# Antibody Fv edits against a bacterial EthD domain-containing protein

Target, an EthD domain-containing protein from bacteria: MYRLIVCYGHPDSRTAFDQYYHSTHRPLADKIPGVRQWHAGKCTTPDGSKPPYYLVAELVFDSKHAMEAGLASPEGQAAAADIDNFATGGVTMLITDDWTTADSRESR

Starting Fv, numbered sequentially along its heavy (H:) and light (L:) chains: VH: EVTLKESGPALVKPTQTLTLTCTFSGFGKFLNMGYYGWIRQPPGKALEWLANIYWNDDKYYNPSLKNRLTISKDTSKNQVVLTMTNMDPVDTATYYCARHDIIWQFVWGQGTMVTVSS VL: DIQMTQSPSSLSASVGDRVTITCLASEDIDNDLAWYQQKPGKAPKLLIYAADVLQSGVPSRFSGSGSGTDYTLTISSLQPEDFATYYCQQYDSSRWTFGGGTKVEIK

The two are predicted to dock like this:
């Protein structure tokens, strides 16, 4: 599985970020082809200190190829361009390729 | 909409230094992500890669030309700059800038023709 | 550096023909291969990326295939607007390299 990890910095307004993310950005991101699972959550730390990011999202794809096709599609580009409308604290993106073992099971 | 535009002199004399600027727009938060590069094409000939600069300021040059090339990025102006020293008539070409990331893929400027002659 | 060997250097075909262009990489490029169409006086136009993913707005008669070192661009039914020069490019490394080009002429 390939994963796109989207890390949002702390926004100017948490209320504005949350409202826009749920009402506008999520519907756009839901249209991205090839996404098997979509996860997002607000960040905390074990000791209660301020986390380096406000929200982390994870988009799961079957492969590198599926991820590239989905992200570069018109829907993927529209979702990426929409980030400027709410991500006042900036955005950092990471790509991970899941580690597997020799006895790995079927995953989709 | 994302765009790239090359700017610089149309005519350069032999031995002079060429400076080309590529201006990027429309990439928003992604401006400082991906690879920015320069490619040239002499009239009637194939595309030749010149240099790349990565978002972390890592720089890569065509080995046959690396003594003559310098690439830099000015994030305050949304610009990437290529400098090429000791120009020669064989360097006459259309010069393109291009950018790659996994979202917009390869995006090219329309190119700028640079003629090197006396 | 990764060398890209593109063949043929030119070809002539009729409207409706199936056209195949090949590109060989000097080492495995993990499907990080792009195909471009270039018409005289214009910048290259991206047709295919990731070896086989069609860029938005590109007609479905264009397709890419291959893996490892061997890659192919296919035009399933050549149209009059397809006369152009085609280039492959690897981007697996930070030092992009291009094939020598294939000029496609319409009879």
């Amino acid at each position: 599985m390939y994963r796109l990890i989207v890390c949002y910095g702390h926004p100017d307004s948490r209320t504005a970020f949350d409202q826009y993310y749920h009402s506008t950005h999520r519907p756009l991101a839901d249209k991205i082809p090839g996404v098997r699972q979509w996860h997002a959550g607000k960040c905390t730390t074990p000791d209660g200190s301020k986390p380096p990011y406000y929200l982390v999202a994870e988009l799961v794809f079957d492969s590198k190829h599926a991820m590239e096709a989905g992200l570069a599609s018109p829907e993927g580009q529209a979702a990426a361009a929409d980030i400027d409308n709410f991500a006042t604290g900036g955005v950092t993106m990471l790509i991970t390729d899941d580690w597997t073992t020799a006895d790995s099971r079927e995953s989709r | 909409e994302v765009t790239l535009k090359e700017s610089g002199p149309a005519l350069v004399k032999p031995t002079q230094t060429l400076t080309l600027t590529c201006t990027f727009s429309g990439f928003g938060k992604f401006l400082n992500m991906g690879y920015y590069g320069w490619i040239r094409q002499p009239p009637g000939k194939a595309l030749e890669w010149l240099a790349n600069i990565y978002w972390n300021d890592d720089k890569y040059y065509n080995p046959s030309l690396k003594n003559r090339l310098t690439i830099s990025k000015d994030t305050s102006k949304n610009q990437v700059v290529l400098t090429m020293t000791n120009m020669d008539p064989v360097d006459t070409a259309t010069y393109y800038c291009a950018r790659h990331d996994i979202i917009w893929q390869f995006v090219w400027g329309q190119g700028t023709m640079v003629t090197v002659s006396s | 550096d990764i060398q890209m060997t593109q063949s043929p250097s030119s070809l002539s075909a009729s409207v409706g023909d199936r056209v195949t262009i090949t590109c060989l990489a000097s080492e495995d490029i993990d499907n990080d291969l792009a195909w471009y169409q270039q018409k005289p006086g214009k910048a290259p136009k991206l047709l295919i990326y990731a070896a086989d993913v069609l860029q938005s707005g590109v007609p479905s008669r264009f397709s890419g295939s291959g893996s490892g070192t061997d890659y192919t661009l296919t035009i399933s039914s050549l149209q009059p607007e397809d006369f152009a020069t085609y280039y492959c490019q690897q981007y697996d490394s930070s030092r992009w390299t291009f094939g020598g080009g294939t000029k496609v002429e319409i009879k």

All structures and binding effects here are computed rather than measured, so they may be mistaken.

## L:V53L

What happens when valine L:V53, in CDR-L2, becomes the longer leucine?

Result: Predicted binding is improved over the starting design, and this mutant becomes the reference, the best design so far. Valine rests against target H65 and A69, while leucine also reaches E68. Fuller coverage of this helix probably accounts for the gain, even though H:K29 loses a hydrogen bond to the target A87 backbone and H:M33 loses contact with target V91.

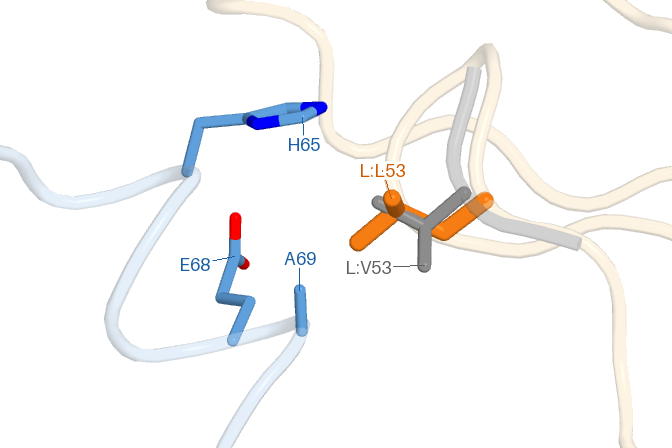
L:V53L is shown with the old side chain in gray, the new one in orange and target H65, E68 and A69 in blue. Throughout, dashed lines are the polar contacts of just the one model drawn; some don't hold up in repeat predictions, and the text doesn't count them.

## L:D32W

How does tryptophan compare with aspartate at L:D32, in CDR-L1?

Result: The modelled interaction gets weaker, so the reference stands. Aspartate forms a salt bridge with target K64 but also lies near the negative charge of target E68. Tryptophan removes both the attraction and the repulsion, laying a large ring against the two residues. That ring may be a poor match for such a charged patch.

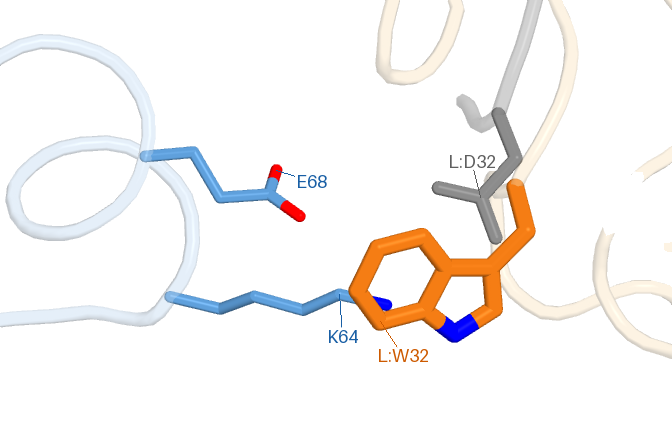
L:D32W is shown beside target K64 and E68.

## H:K29I

What follows when the CDR-H1 lysine H:K29 is exchanged for isoleucine?

Result: Predicted binding is about the same, and the edit is not kept. Isoleucine preserves the backbone hydrogen bond to target D84 and the packing against D84 and V91, giving up only G90. The positive charge of lysine appears dispensable despite the nearby aspartate.

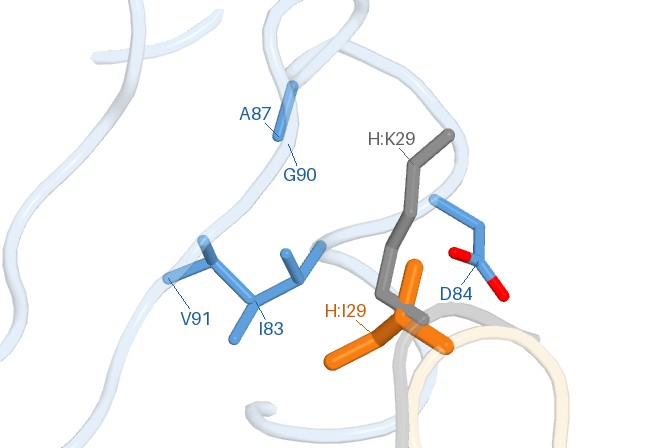
H:K29I is shown with target I83, D84, A87, G90 and V91.

## H:I103L

In CDR-H3, what is the effect of turning isoleucine H:I103 into its isomer, leucine?

Result: The mutant underperforms the reference by a wide margin in silico and is dropped. Leucine keeps the backbone hydrogen bond to target Q77 and still touches A80 and M93, but it trades packing against Q77 for L71. Meanwhile, H:F30 loses target A80 and M93. The different branching may disturb the way the two loops share this surface.

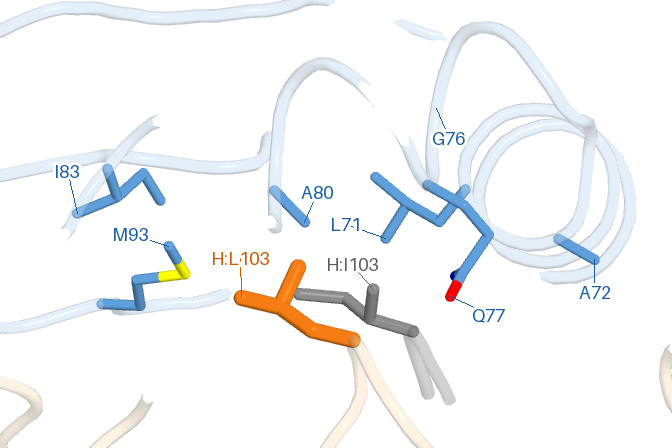
H:I103L is shown among target L71, Q77, A80, I83 and M93.

## H:I103Q

How does the same position respond to glutamine?

Result: The predicted effect is strongly negative, and isoleucine stays. In the reference, it lies against target Q77, A80 and M93. The mutant cannot be placed reliably on the target, so its contacts are unknown. A plausible cause is the cost of burying a polar amide against alanine and methionine side chains.

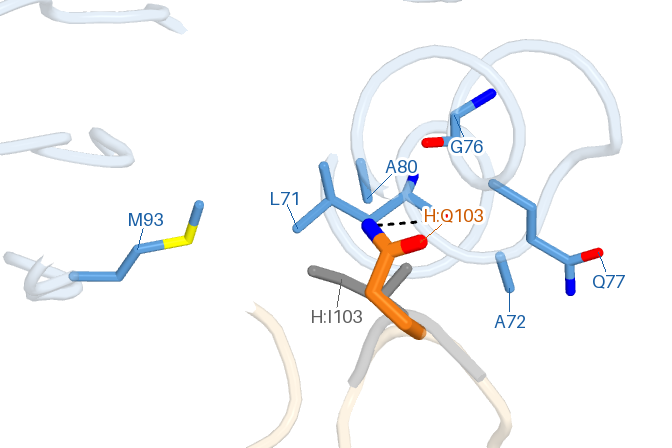
H:I103Q is shown with target L71, Q77, A80 and M93.

## L:D32G

What happens if L:D32 becomes glycine, which has no side chain?

Result: Predicted binding is essentially unchanged, so the reference keeps aspartate. Glycine makes no lasting contact with the target, and elsewhere H:K29 regains its hydrogen bond to the target A87 backbone. Losing the attraction to target K64 may be offset by relief from the repulsion of E68. This suggests that tryptophan's trouble here is its bulk more than the missing salt bridge.

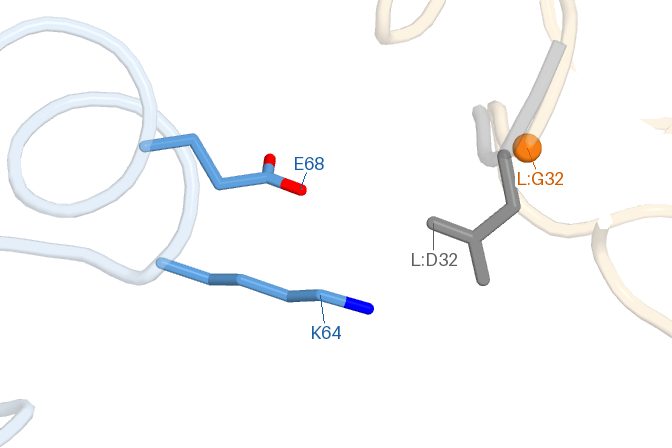
L:D32G is shown near target K64 and E68.

## H:G28R/H:W104T

How does the design fare with arginine at H:G28 in CDR-H1 and threonine at H:W104 in CDR-H3?

Result: The modelled interaction gets much weaker, and neither edit is carried forward. Where glycine only grazes target D84, arginine meets A80, A81 and D84 and hydrogen-bonds to the A80 backbone. Threonine, however, loses tryptophan's contact with target Q77.

The Fv also shifts: H:F30 leaves target A80 and M93, and H:I103 stops packing against target Q77, although H:M33 picks up target M93. The new contacts apparently cannot make up for the disruption, but this pair alone does not show which edit is responsible.

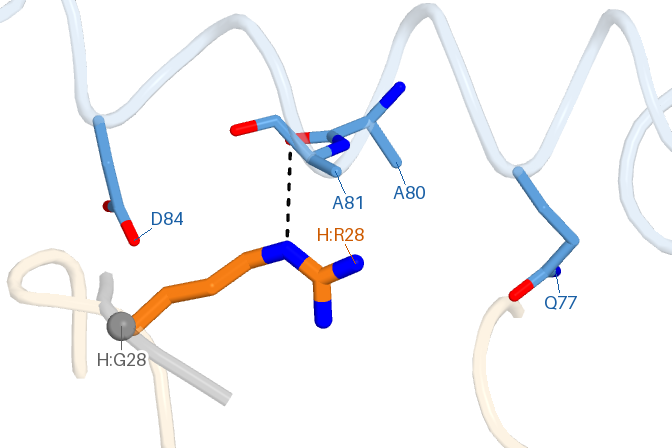
H:G28R is shown with target Q77, A80, A81 and D84.

## H:K29R

What does arginine, another positively charged residue, do in place of H:K29?

Result: The predicted effect is neutral, leaving the reference as it is. Arginine retains lysine's contacts and adds a salt bridge with target D84, a hydrogen bond to the A87 backbone and packing against A87 and T88. The cost of desolvating and ordering a long side chain may cancel what these additions offer.

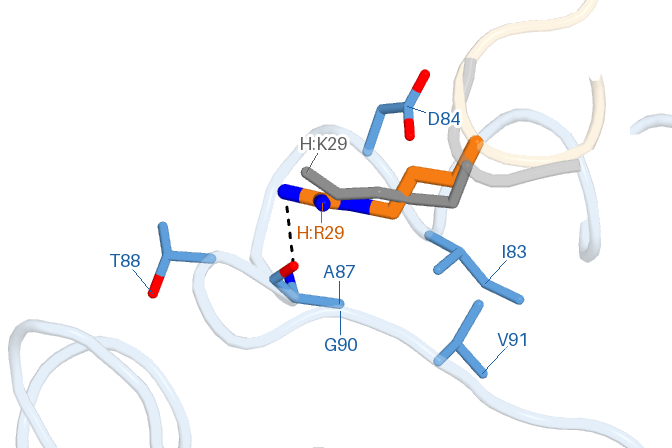
H:K29R is shown alongside target D84, A87, T88, G90 and V91.

## H:W104H

How does the smaller ring of histidine compare with tryptophan at H:W104?

Result: Predicted binding is sharply reduced, so tryptophan remains. Its broad indole ring lies against target Q77, whereas histidine finds no stable contact. Threonine loses the same contact in H:G28R/H:W104T, and together the two mutants suggest that this position needs a large surface to reach the target helix.

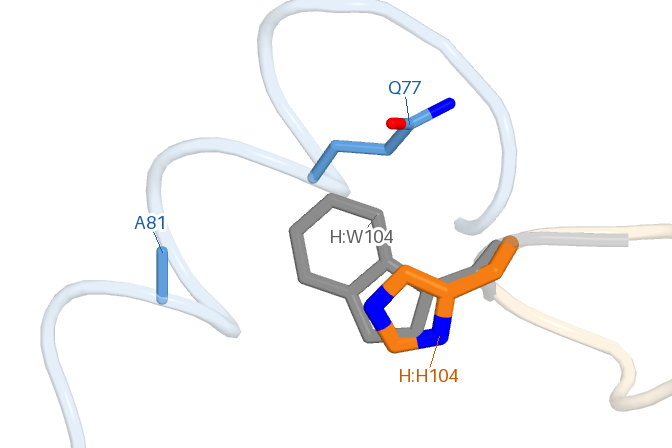
H:W104H is shown next to target Q77 and A81.

## H:K29T/H:F30L

What comes of changing two CDR-H1 neighbours, H:K29 to threonine and H:F30 to leucine?

Result: This mutant outperforms the reference in silico and replaces it. Threonine keeps the backbone hydrogen bond to target D84 and adds another hydrogen bond to that residue, while shedding lysine's packing against D84, G90 and V91. Leucine holds on to target A80 and M93 but lacks phenylalanine's contact with I83. A short hydroxyl side chain may suit the aspartate, or leucine may fit more easily beside CDR-H3. Neither edit is tested alone, so the credit belongs to the pair.

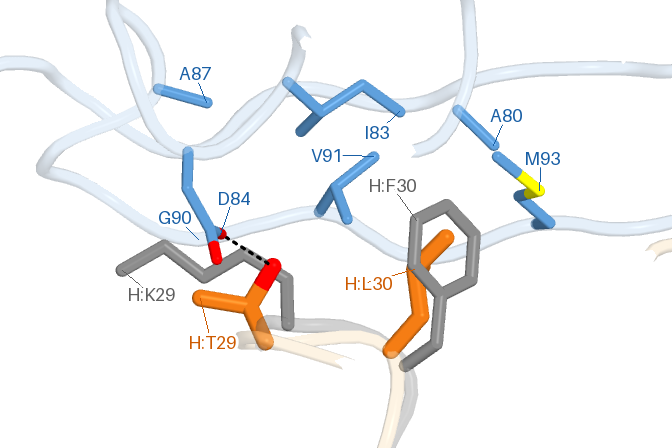
H:K29T/H:F30L is shown with target A80, I83, D84, G90, V91 and M93.

## H:H100K

What is the effect of lysine in place of the CDR-H3 histidine H:H100?

Result: The modelled interaction holds steady, and the edit is set aside. Neither side chain engages the target consistently. Elsewhere, H:N32 gains a hydrogen bond to the target V91 backbone, H:I103 reaches target L71 and H:I102 loses target E68, with no evident net effect.

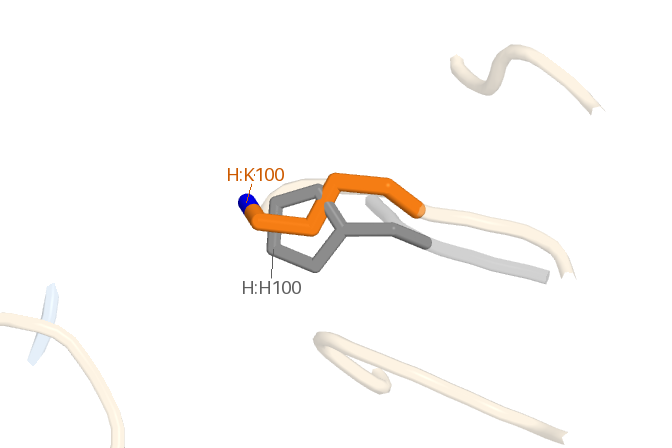
H:H100K is shown with no target residue close enough to be drawn.

## L:S56G

What happens when serine L:S56, in CDR-L2, is trimmed to glycine?

Result: The mutant roughly matches the reference in silico and is not adopted. Serine only brushes target P74, and glycine has no persistent contact. A residue at the rim of the interface probably has little to lose.

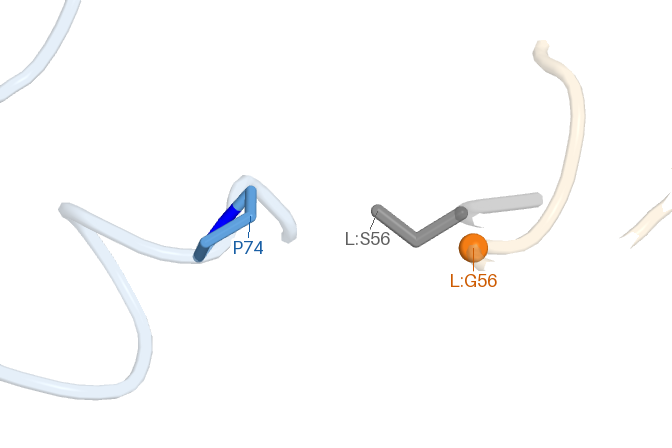
L:S56G is shown near target P74.

## H:I102R

How does CDR-H3 respond to arginine in place of isoleucine H:I102?

Result: There is a large negative effect on predicted binding, and the reference is retained. Isoleucine sits against target E68 and L71. Arginine, which might have paired with E68, instead ends up near the positive charge of target K64.

The Fv moves as well. H:I103 and H:W104 gain contacts with target L71, but H:L30 loses target A80, and H:I103 loses both its packing and its backbone hydrogen bond with target Q77. Charge repulsion and the loss of a nonpolar contact probably combine to unseat the loop.

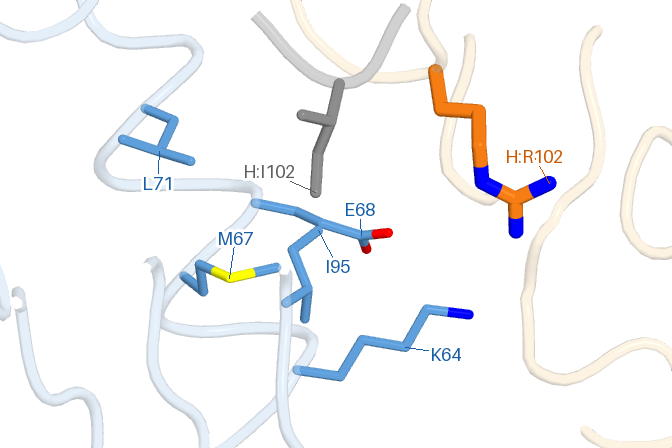
H:I102R is shown among target K64, M67, E68, L71 and I95.

## H:I103F

What does the aromatic side chain of phenylalanine do at H:I103?

Result: The modelled interaction gets stronger, making this mutant the reference. Phenylalanine maintains the backbone hydrogen bond to target Q77 and the contacts with A80 and M93, and it packs against L71 instead of Q77. In CDR-H1, H:M33 gains target V91 and T92.

The ring may fill the nonpolar space between helix and strand more completely. Yet leucine touches the same target residues and fares far worse, so those contacts alone do not explain the difference. Shape may matter, as may context, since leucine is tested beside H:F30 and phenylalanine beside the smaller H:L30.

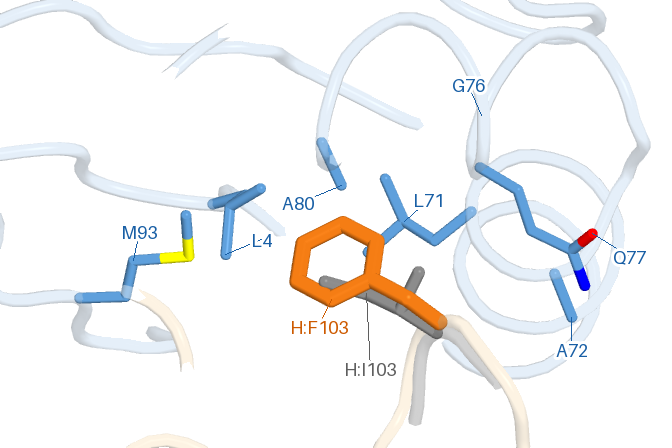
H:I103F is shown with target L4, L71, Q77, A80 and M93.

## H:T29L

How does nonpolar leucine compare with the threonine now at H:T29?

Result: Predicted binding shows no clear change, so threonine stays. Leucine replaces the side-chain hydrogen bond to target D84 with packing against D84 and A87. The backbone hydrogen bond to target D84 survives, as it does with every residue tried here, which may explain why this position is so tolerant.

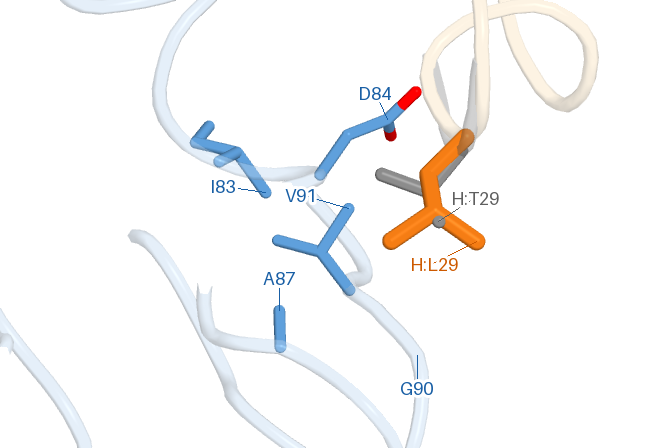
H:T29L is shown beside target I83, D84, A87, G90 and V91.

## H:L30T

What follows when the adjacent H:L30 becomes the smaller, more polar threonine?

Result: In silico the mutant is about level with the reference, which keeps leucine. Both residues touch target A80. Nearby, H:T29 gains packing against target D84 and H:N32 hydrogen-bonds to the target V91 backbone, while H:M33 loses target T92. With H:F103 present, a large side chain seems unnecessary here.

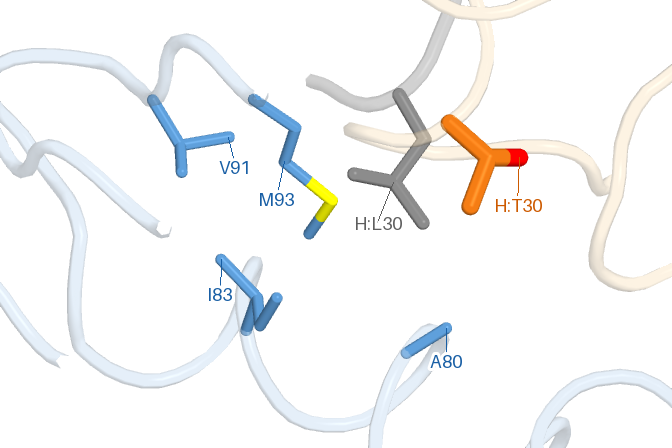
H:L30T is shown with target A80, I83, V91 and M93.

## H:N32I/L:L53S

What is the joint effect of isoleucine at H:N32 in CDR-H1 and serine at L:L53 in CDR-L2?

Result: Predicted binding is greatly reduced, and both edits are discarded. In the reference, H:N32 has no regular target partner, whereas L:L53 covers target H65, E68 and A69. The mutant yields no dependable bound structure to compare. Loss of the leucine's packing would fit the gain from L:V53L, but the heavy-chain edit could also be responsible, perhaps by altering its loop.

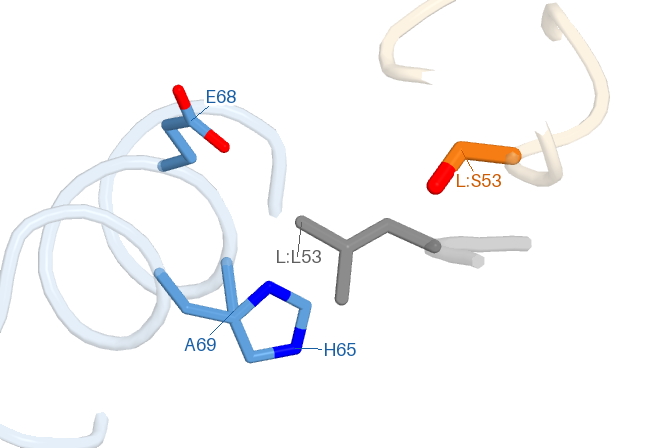
L:L53S is shown with target H65, E68 and A69.

## H:M33F

What happens when the flexible CDR-H1 methionine H:M33 gives way to phenylalanine?

Result: The predicted effect is negligible, and methionine is retained. Either side chain lies along target V91, T92 and M93. This strand appears to accept a sizeable nonpolar partner, whether a flexible chain or a ring.

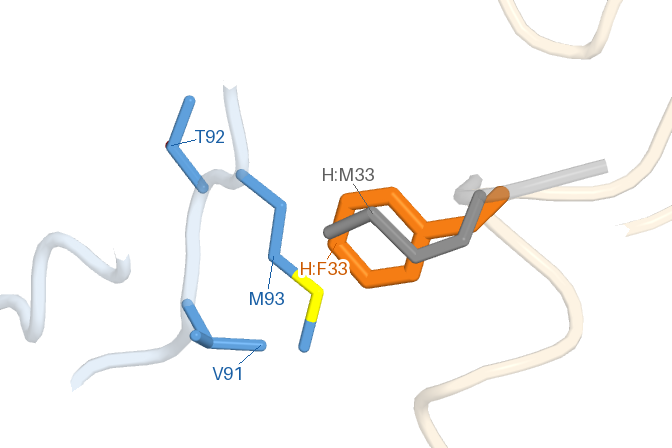
H:M33F is shown against target V91, T92 and M93.

## The best design: H:K29T/H:F30L/H:I103F/L:V53L

The design carrying these edits far outperforms the starting Fv in silico, and its interface is predicted with confidence.

Its sequence is: VH: EVTLKESGPALVKPTQTLTLTCTFSGFGTLLNMGYYGWIRQPPGKALEWLANIYWNDDKYYNPSLKNRLTISKDTSKNQVVLTMTNMDPVDTATYYCARHDIFWQFVWGQGTMVTVSS VL: DIQMTQSPSSLSASVGDRVTITCLASEDIDNDLAWYQQKPGKAPKLLIYAADLLQSGVPSRFSGSGSGTDYTLTISSLQPEDFATYYCQQYDSSRWTFGGGTKVEIK

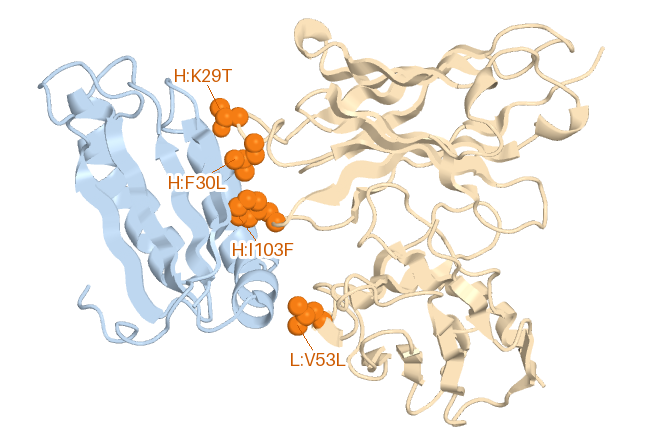
The whole final complex is shown with the target in pale blue, the binder in pale orange and the side chains that differ from the start as orange spheres.

## What this target wants from a binder

The predictions favor a nonpolar CDR-H3 at the heart of the interface: H:I102 against target L71, aromatic H:F103 against target L71, A80 and M93, and the large ring of H:W104 against target Q77. The backbone of H:F103 also hydrogen-bonds to target Q77. In the light chain, they favor the reach of L:L53 across target H65, E68 and A69.

CDR-H1 is more permissive. The models prefer H:T29 with H:L30 to the starting pair, but accept varied side chains at heavy position 29, all with a backbone hydrogen bond to target D84. Methionine or phenylalanine at heavy position 33 can cover the target strand from V91 to M93.

Around this core, L:D30 and L:D32 form salt bridges with target K64, L:D52 hydrogen-bonds to target H65, and H:Q105 and L:Y49 meet target A72. Of these, only L:D32 is varied, and its salt bridge appears optional.

The predictions argue against arginine at heavy position 102, glutamine or leucine at 103 (at least beside H:F30), a smaller residue at 104, and tryptophan's bulk at light position 32. Overall, they favor a well-fitted nonpolar core over extra contacts at the rim.